Minibinder variants against a bacterial ABM domain-containing protein

The starting design is a helical minibinder of 91 residues that rests its third and fourth helices on a helical face of its target, a bacterial ABM domain-containing protein. All structures and binding outcomes here come from computer models, and none has been measured.

Target sequence: MYVIIAPLQIKESYKDRFVAGIMENASGAVHDEPGCLRFDVIQDANDKNRIWVYEVYEDEVAFQAHTQAPHYLKFRGQSDSWREEGGLQGSGRGASNIWPPDNEWS

Starting binder sequence: NLFLRRLKEILKELYEKIVNGEVTKLEALEMAEKIYDELYAKIPKIPEGADESYVLGDIGDTVSEYKKGEISLEEAFRFVKNFAKAAIELN

Predicted complex (target, then binder):
């Protein structure tokens, strides 16, 4: 599996637009991408303007397909202006499970 | 596909003019509108999933939203720049 865990820091005035946009992206990933196994959009408990994403793809090819999808391209093109610069570092690209192993993951 | 390649080249020219400071924000939106109006109807009727065609649709929607007053010139300009860049980066 190909795993992404990332924090997104949002400009307060754009929070509602950001959540709507990323929900459309997440829905497109889960419903229209056979290689997308999970796409969770998670509210940080301590910072209302921080959203975490937890994404799981079958492999890197499936992730590359996600980056070419119309729902991703729309969200990527719009969300740049809604985000704060800097902030917490995520997993980067190509994170993987140590536990559970891929054949036991669900 | 020669049409999708030509569309990508035109959007690359728009992106380069933007990043090189060769156009104002309003001029960039006027170019984006012209590209959309001239080319969107000519997208080949082949299976859905032509990524460049979706990006051109997003550019057209951005121009429309700006004209309706739904987004500012600054936002519209940033969206057009980002969508043009996305079209260049597609495989």
């Amino acid at each position: 599996m190909y795993v992404i865990i990332a924090p997104l820091q949002i400009k307060e005035s754009y929070k509602d637009r950001f959540v709507a946009g990323i929900m459309e992206n997440a829905s497109g990933a889960v419903h229209d991408e056979p290689g997308c196994l999970r796409f969770d959009v998670i509210q940080d408990a301590n910072d209302k303007n921080r959203i975490w994403v937890y994404e799981v793809y079958e492999d890197e090819v499936a992730f590359q397909a996600h980056t070419q999808a119309p729902h991703y391209l729309k969200f990527r093109g719009q969300s740049d202006s809604w985000r704060e610069e800097g902030g917490l570092q995520g997993s980067g690209r190509g994170a993987s499970n140590i536990w559970p192993p891929d054949n036991e993951w669900s | 596909n020669l049409f999708l390649r030509r569309l990508k080249e035109i959007l690359k020219e728009l992106y380069e003019k933007i990043v090189n400071g060769e156009v104002t924000k309003l001029e960039a939106l006027e170019m984006a509108e012209k590209i959309y109006d001239e080319l969107y109807a000519k997208i080949p009727k082949i299976p859905e999933g032509a990524d460049e065609s979706y990006v051109l649709g997003d550019i057209g929607d951005t121009v429309s939203e700006y004209k309706k007053g739904e987004i500012s010139l600054e936002e519209a300009f940033r969206f057009v720049k980002n969508f043009a860049k996305a079209a260049i980066e597609l495989n």

The binder's fourth helix supplies most of the contact. Along its middle, Arg78 lies against target Ser81, Phe79 against target Gln78, and Phe83 against target Lys74 and Gly77, while Asn82 hydrogen-bonds to the backbone of that glycine. Toward either end, binder Glu75 forms a salt bridge with target Arg17 and binder Glu89 with target Arg76, which also has the positive charge of binder Lys85 nearby. From the third helix, Tyr54 meets target Pro70 and Asp58 meets target Lys74. In the binder's tail, Leu90 touches target Gln68 and Leu73, and the backbone of Asn91 hydrogen-bonds to target Gln68.

Each candidate is made from the running best, initially the starting design, and compared with it.

Our model estimates that changing phenylalanine 83 to aspartate greatly diminishes binding. The binder's ring, on the fourth helix, covers target Lys74 and Gly77, and with aspartate the model finds no reliable placement for the binder. Glycine leaves an open patch on a helix that a flat ring can fill, and a short, charged side chain probably cannot do the same.

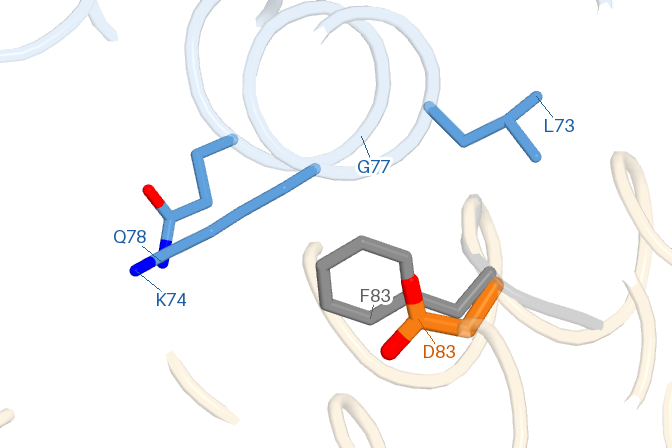
Binder phenylalanine 83 (old side chain, gray) to aspartate (new, orange), overlaid on the earlier pose beside target Leu73, Lys74, Gly77 and Gln78 (blue). Only one of the repeated predictions is pictured each time, with dashes for its possible hydrogen bonds; the text follows the consensus of the predictions, so the two can differ.

For the candidate with alanine 86 to isoleucine, the predicted verdict is a much improved binder. This fourth-helix alanine only grazes target Leu73, whereas isoleucine packs against target Arg76, and binder Phe83 now reaches target Gln78 as well. The larger nonpolar side chain probably fills spare room beside the hydrocarbon stem of the arginine. This candidate becomes the running best.

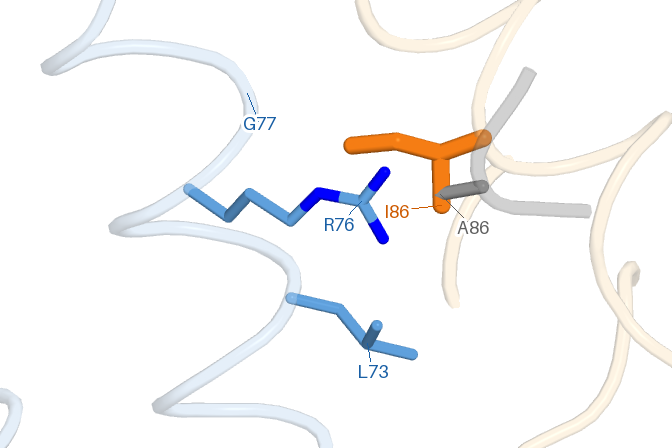
Binder alanine 86 to isoleucine, with target Leu73, Arg76 and Gly77.

Changing aspartate 58 to alanine is predicted to make the binder far looser than the running best. This third-helix position loses its hold on target Lys74, and a new contact between binder Asp51 and target Gln68 does not make up for it. Alanine presumably lacks both the reach and the negative charge that suit a neighbouring lysine, and Asp58 stays.

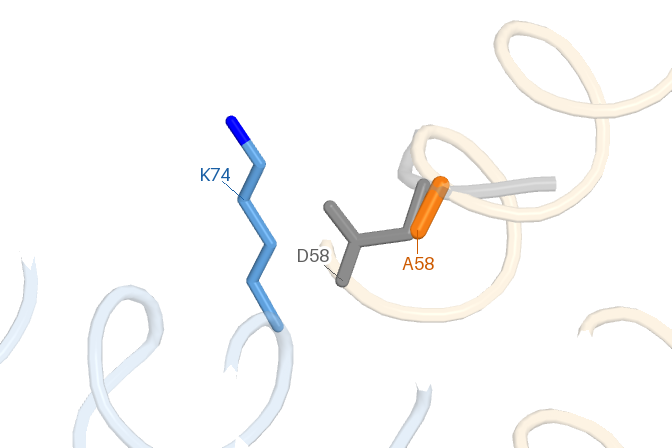
Binder aspartate 58 to alanine, with target Lys74.

With phenylalanine 83 to asparagine, the modelled affinity sinks far below the running best. The ring spans target Lys74, Gly77 and Gln78, while the asparagine candidate has no dependable bound arrangement. Since asparagine is neutral, the earlier aspartate result probably reflects the missing ring and cannot be put down to charge alone.

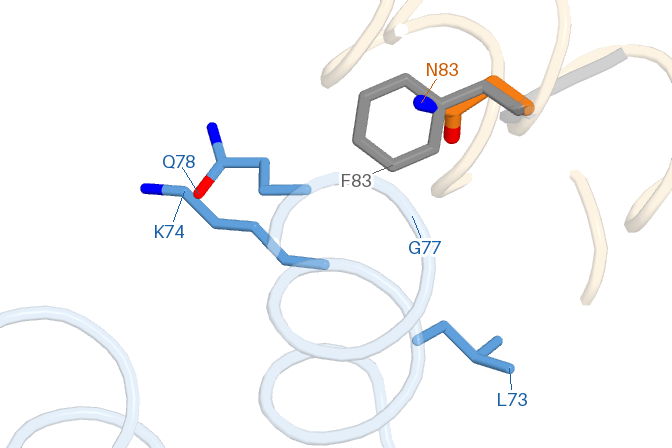
Binder phenylalanine 83 to asparagine, overlaid on the earlier pose beside target Leu73, Lys74, Gly77 and Gln78.

By our model's estimate, isoleucine 86 to tryptophan sharply diminishes binding. Isoleucine fits against target Arg76, but with tryptophan the placement of the whole binder becomes uncertain. The space that accepts something larger than alanine seems too small for a rigid double ring, and Ile86 is kept.

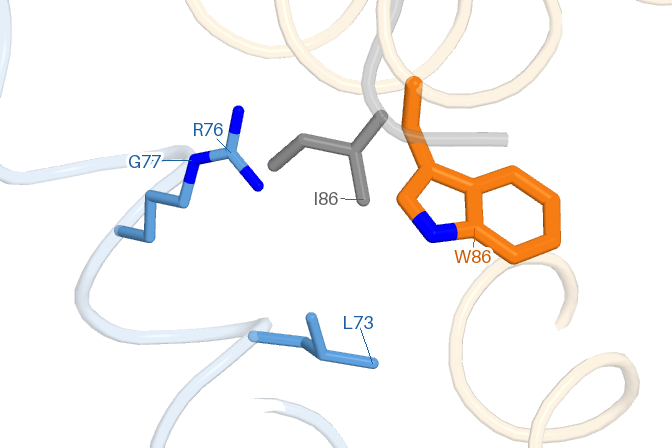
Binder isoleucine 86 to tryptophan, overlaid on the earlier pose beside target Leu73, Arg76 and Gly77.

The candidate with glutamate 75 to alanine receives a computed verdict of badly impaired binding. The replacement removes the carboxylate that pairs with target Arg17, and no trustworthy complex emerges. That salt bridge may be what secures this end of the binder's fourth helix.

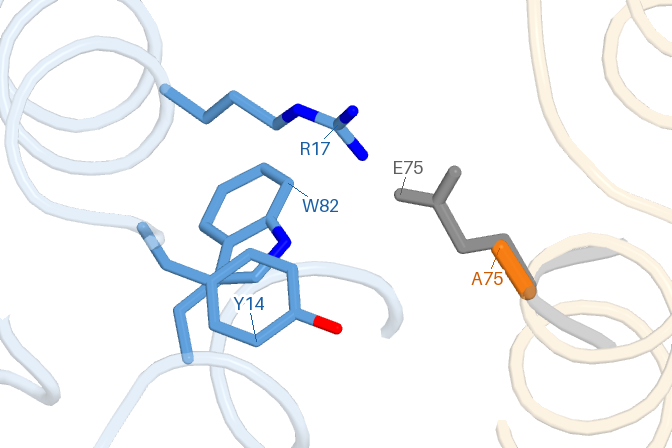
Binder glutamate 75 to alanine, overlaid on the earlier pose beside target Tyr14, Arg17 and Trp82.

Changing glutamate 52 to leucine is expected to make the binder tighter than the running best. Neither side chain at this third-helix position keeps a steady contact with the target, so direct contacts do not explain the gain. Elsewhere, binder Tyr54 and Val55 close onto target Leu73 as binder Leu90 leaves it, and binder Asn82 adds a hydrogen bond to target Ser81. Leucine may subtly change how the helices settle. The candidate becomes the running best, carrying Leu52 and Ile86.

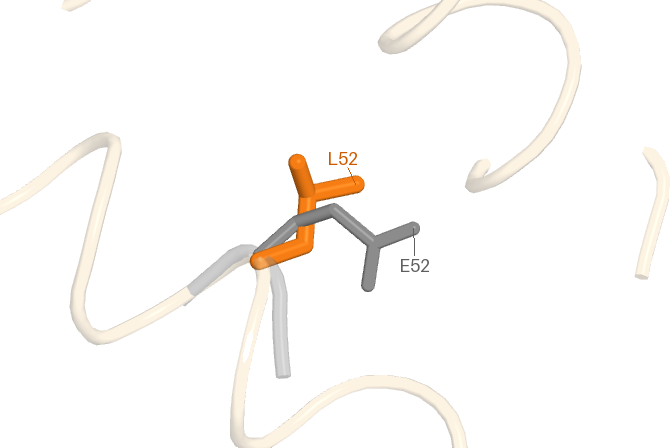
Binder glutamate 52 to leucine, with no target residue near enough to draw.

For phenylalanine 83 to arginine, predicted affinity falls far below the running best. The ring that lies over target Lys74, Gly77 and Gln78 is gone, and the model cannot seat the binder with confidence. Arginine is large, but it is also flexible and would bring a positive charge close to target Lys74, so bulk alone appears insufficient.

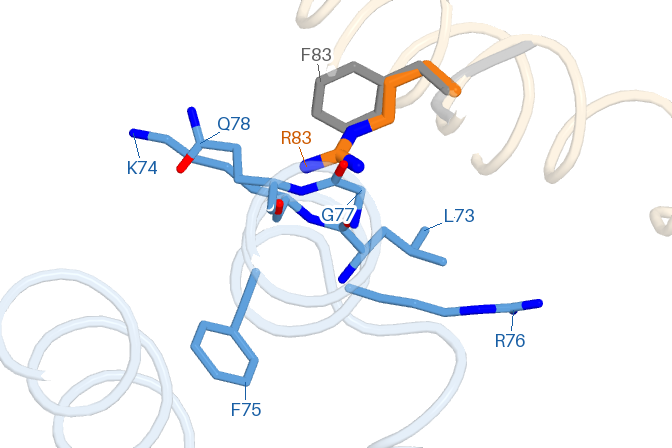
Binder phenylalanine 83 to arginine, overlaid on the earlier pose beside the target stretch from Leu73 to Gln78.

Our model estimates that tyrosine 54 to glutamine, together with glutamate 75 to alanine, greatly diminishes binding. In the running best the tyrosine rests on target Pro70 and Leu73 and the glutamate pairs with target Arg17, while this candidate has no well-defined binding position. Alanine at 75 is very damaging by itself in an earlier candidate, so the result says little about Tyr54.

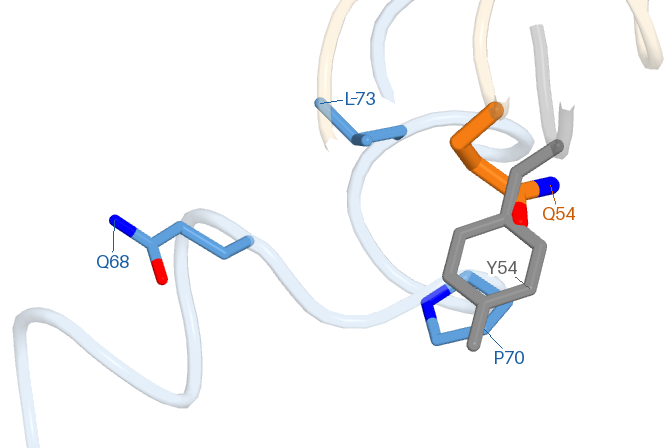
Binder tyrosine 54 to glutamine, with target Gln68, Pro70 and Leu73.

For aspartate 58 to glutamate, the predicted verdict is a severely impaired binder. Glutamate keeps the charge and still touches target Lys74. However, binder Tyr54 and Val55 come off target Leu73, and binder Asn82 loses its hydrogen bond to target Ser81. The extra methylene group may nudge the binder out of its close fit, a cost that would show up away from the replaced residue.

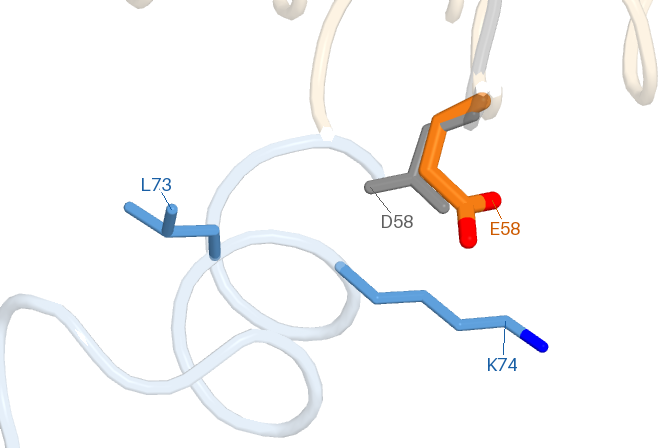
Binder aspartate 58 to glutamate, with target Leu73 and Lys74.

Changing isoleucine 86 to arginine makes the binder far looser than the running best, according to the model. The compact side chain against target Arg76 gives way to a long, positively charged one, and no convincing complex results. Repulsion between the arginines is plausible, and so is the crowding suspected with tryptophan.

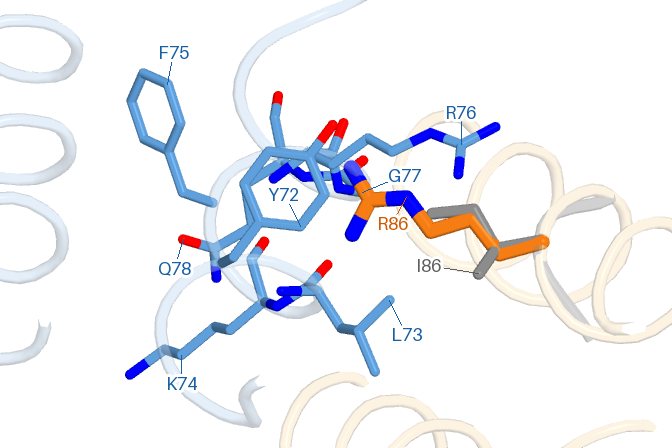
Binder isoleucine 86 to arginine, overlaid on the earlier pose beside the target stretch from Tyr72 to Gln78.

With glutamate 75 to leucine and phenylalanine 79 to tryptophan, computed affinity sinks far below the running best. Beforehand, the glutamate bridges to target Arg17 and the phenylalanine, a helical turn along, lies against target Gln78 and Trp82. Afterwards the binder's position is unresolved. Losing the salt bridge could be enough to account for this, which leaves the effect of the larger ring unknown.

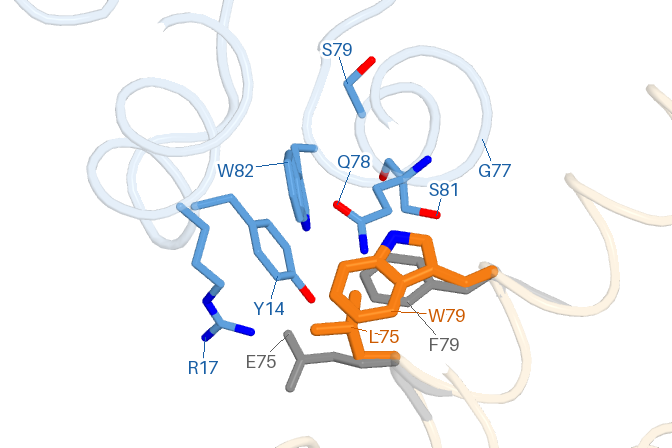
Binder glutamate 75 to leucine and phenylalanine 79 to tryptophan, overlaid on the earlier pose near target residues including Tyr14, Arg17, Gln78 and Trp82.

Our model estimates that glutamate 75 to valine steeply diminishes binding. Valine cannot form the salt bridge with target Arg17, and the binder again lacks a reliable placement. Valine is also a poor helix former, but helix-friendly alanine fares badly too, so the missing carboxylate is the likelier shared cause.

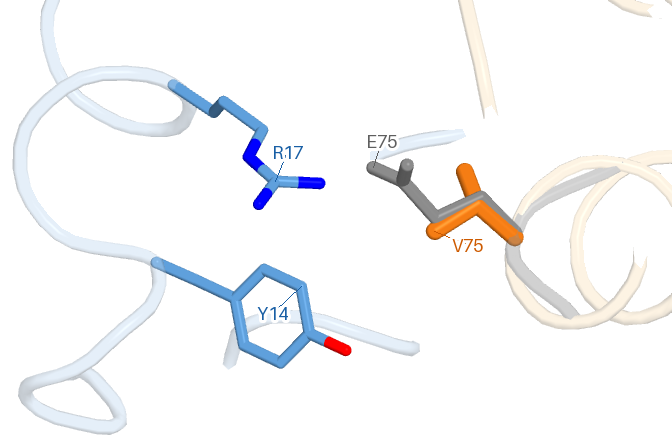
Binder glutamate 75 to valine, overlaid on the earlier pose beside target Tyr14 and Arg17.

On aspartate 58 to asparagine, the model's verdict is a much impaired binder. Asparagine is nearly the same size and still lies against target Lys74, though binder Val55 loses touch with target Leu73. Read alongside alanine and glutamate, this suggests that position 58 needs both a negative charge and the length of aspartate.

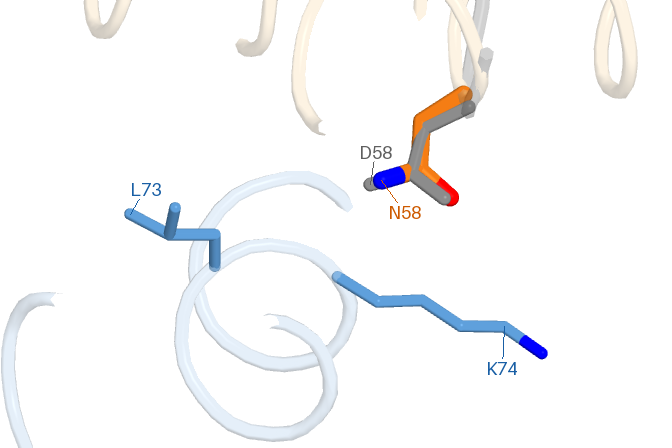
Binder aspartate 58 to asparagine, with target Leu73 and Lys74.

Changing aspartate 51 to alanine along with glutamate 75 to aspartate is predicted to make the binder tighter than the running best. On the third helix, Asp51 presses on target Leu73, whereas alanine only brushes target Gln68 and Leu73. On the fourth, the shorter Asp75 preserves the salt bridge with target Arg17. Taking a charge away from a leucine may help, as may a less flexible partner for the arginine, but neither replacement is tested alone. Both pass into the new running best.

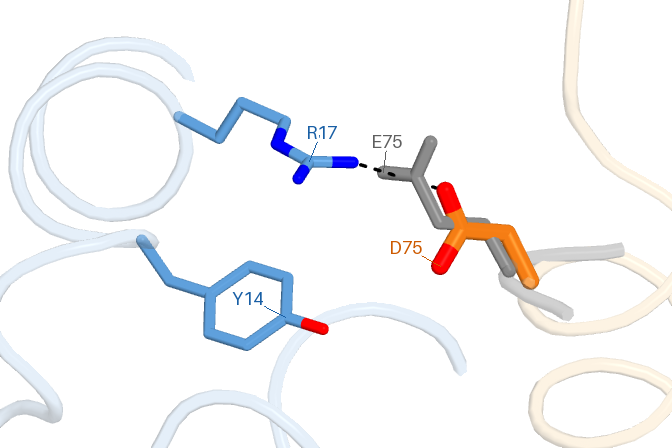
Binder glutamate 75 to aspartate, with target Tyr14 and Arg17.

For phenylalanine 83 to tryptophan combined with isoleucine 86 to alanine, expected affinity drops far below the running best. The original pair covers target Lys74, Arg76, Gly77 and Gln78, and the new pair yields no credible bound structure. Returning to alanine undoes a large earlier gain, so although tryptophan may be too bulky at 83, its share of the loss cannot be separated out.

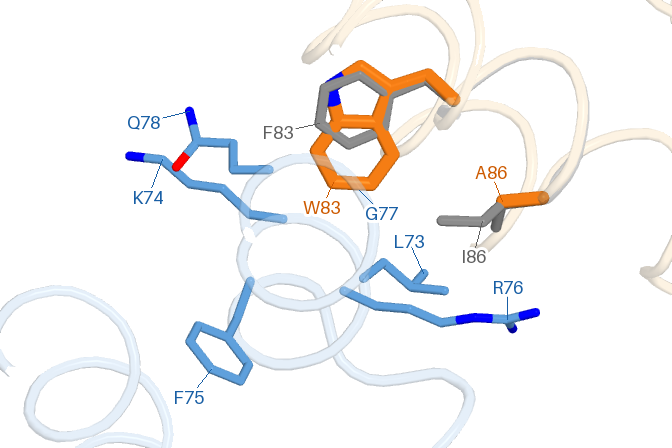
Binder phenylalanine 83 to tryptophan and isoleucine 86 to alanine, overlaid on the earlier pose beside the target stretch from Leu73 to Gln78.

In our model's estimate, phenylalanine 83 to glutamate greatly diminishes binding. Without the ring across target Lys74, Gly77 and Gln78, the model is again unsure where the binder sits. Glutamate could in principle pair with the lysine, but any such attraction seems too weak to offset the lost packing and the cost of burying a charge.

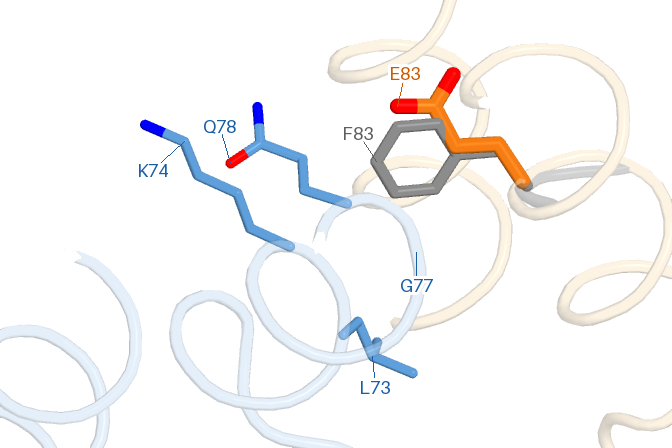
Binder phenylalanine 83 to glutamate, overlaid on the earlier pose beside target Leu73, Lys74, Gly77 and Gln78.

For alanine 50 to serine, the computed verdict is a roughly equivalent binder. Neither residue at this third-helix position makes lasting contact with the target, so the added hydroxyl presumably has little to offer or disturb. The running best keeps Ala50.

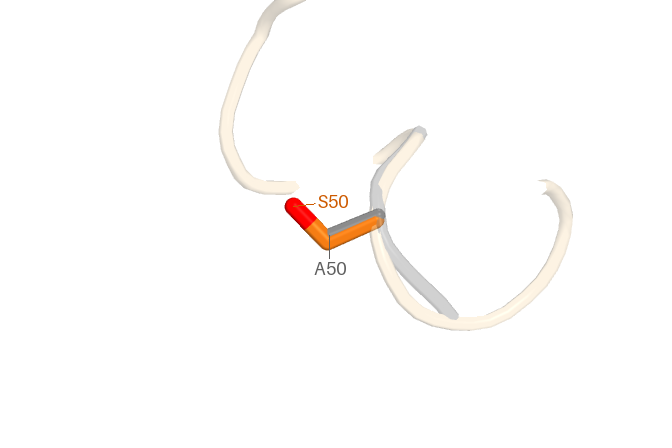
Binder alanine 50 to serine, with no target residue near enough to draw.

Changing valine 55 to alanine and phenylalanine 79 to isoleucine is predicted to make the binder far looser than the running best. Alanine no longer reaches target Leu73, and isoleucine keeps target Gln78 but loses target Trp82. Binder Asp75 gains packing and a hydrogen bond with target Tyr14, while binder Arg78 gives up its own hydrogen bond to that tyrosine and comes near the like charge of target Lys11. Thinner nonpolar packing on both helices is a reasonable explanation, though either replacement could dominate. Neither is kept.

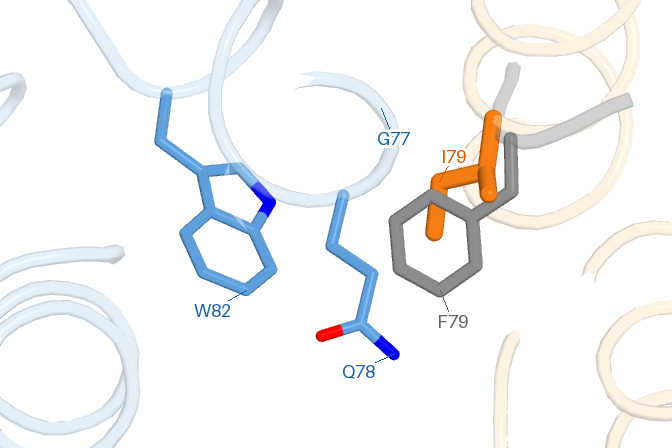
Binder phenylalanine 79 to isoleucine, with target Gly77, Gln78 and Trp82.

The best design overall carries aspartate 51 to alanine, glutamate 52 to leucine, glutamate 75 to aspartate and alanine 86 to isoleucine. It is predicted to bind far better than the starting design, and its interface is modelled with confidence.

Final binder sequence: NLFLRRLKEILKELYEKIVNGEVTKLEALEMAEKIYDELYAKIPKIPEGAALSYVLGDIGDTVSEYKKGEISLEDAFRFVKNFAKIAIELN

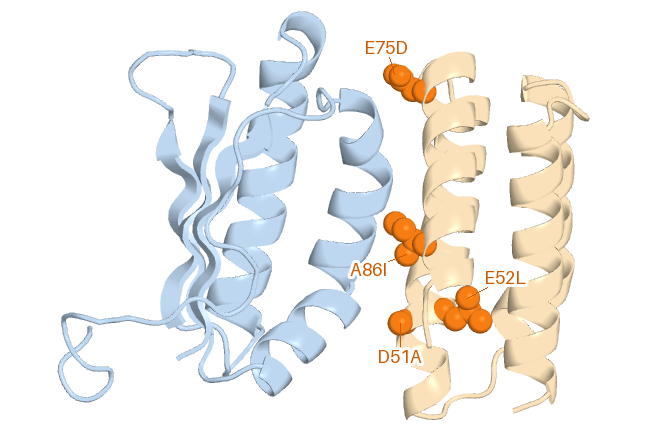
The whole final complex, with the target in pale blue, the binder in pale orange and the side chains that differ from the start as orange spheres.

Against this target, the predictions favor a closely fitted nonpolar centre on the binder's fourth helix. Position 83 does best as phenylalanine, lying over target Lys74, Gly77 and Gln78. Position 86 suits a medium-sized nonpolar side chain, here isoleucine, against target Arg76. Around this centre, binder Phe79 packs against target Gln78 and Trp82, and binder Tyr54 and Val55 cover the patch formed by target Pro70 and Leu73. These surrounding residues are replaced only in combinations, so their individual importance is less certain.

The predictions also favor acidic side chains facing the target's basic ones: aspartate specifically at binder position 58, beside target Lys74, and aspartate or glutamate at position 75, opposite target Arg17. Binder Glu89 pairs with target Arg76, binder Asn82 hydrogen-bonds to target Gly77 and Ser81, and binder Arg78 hydrogen-bonds to target Tyr14, although no candidate tests these positions. Leucine at binder position 52 is favored despite lacking steady contact, and alanine at 51 is supported only in company with Asp75.

The choices to avoid in the binder, on these predictions, are polar or charged residues at 83, a tiny, very bulky or positively charged residue at 86, uncharged residues at 58 or 75, a longer acid at 58, and shrinking the side chains at 55 and 79 together.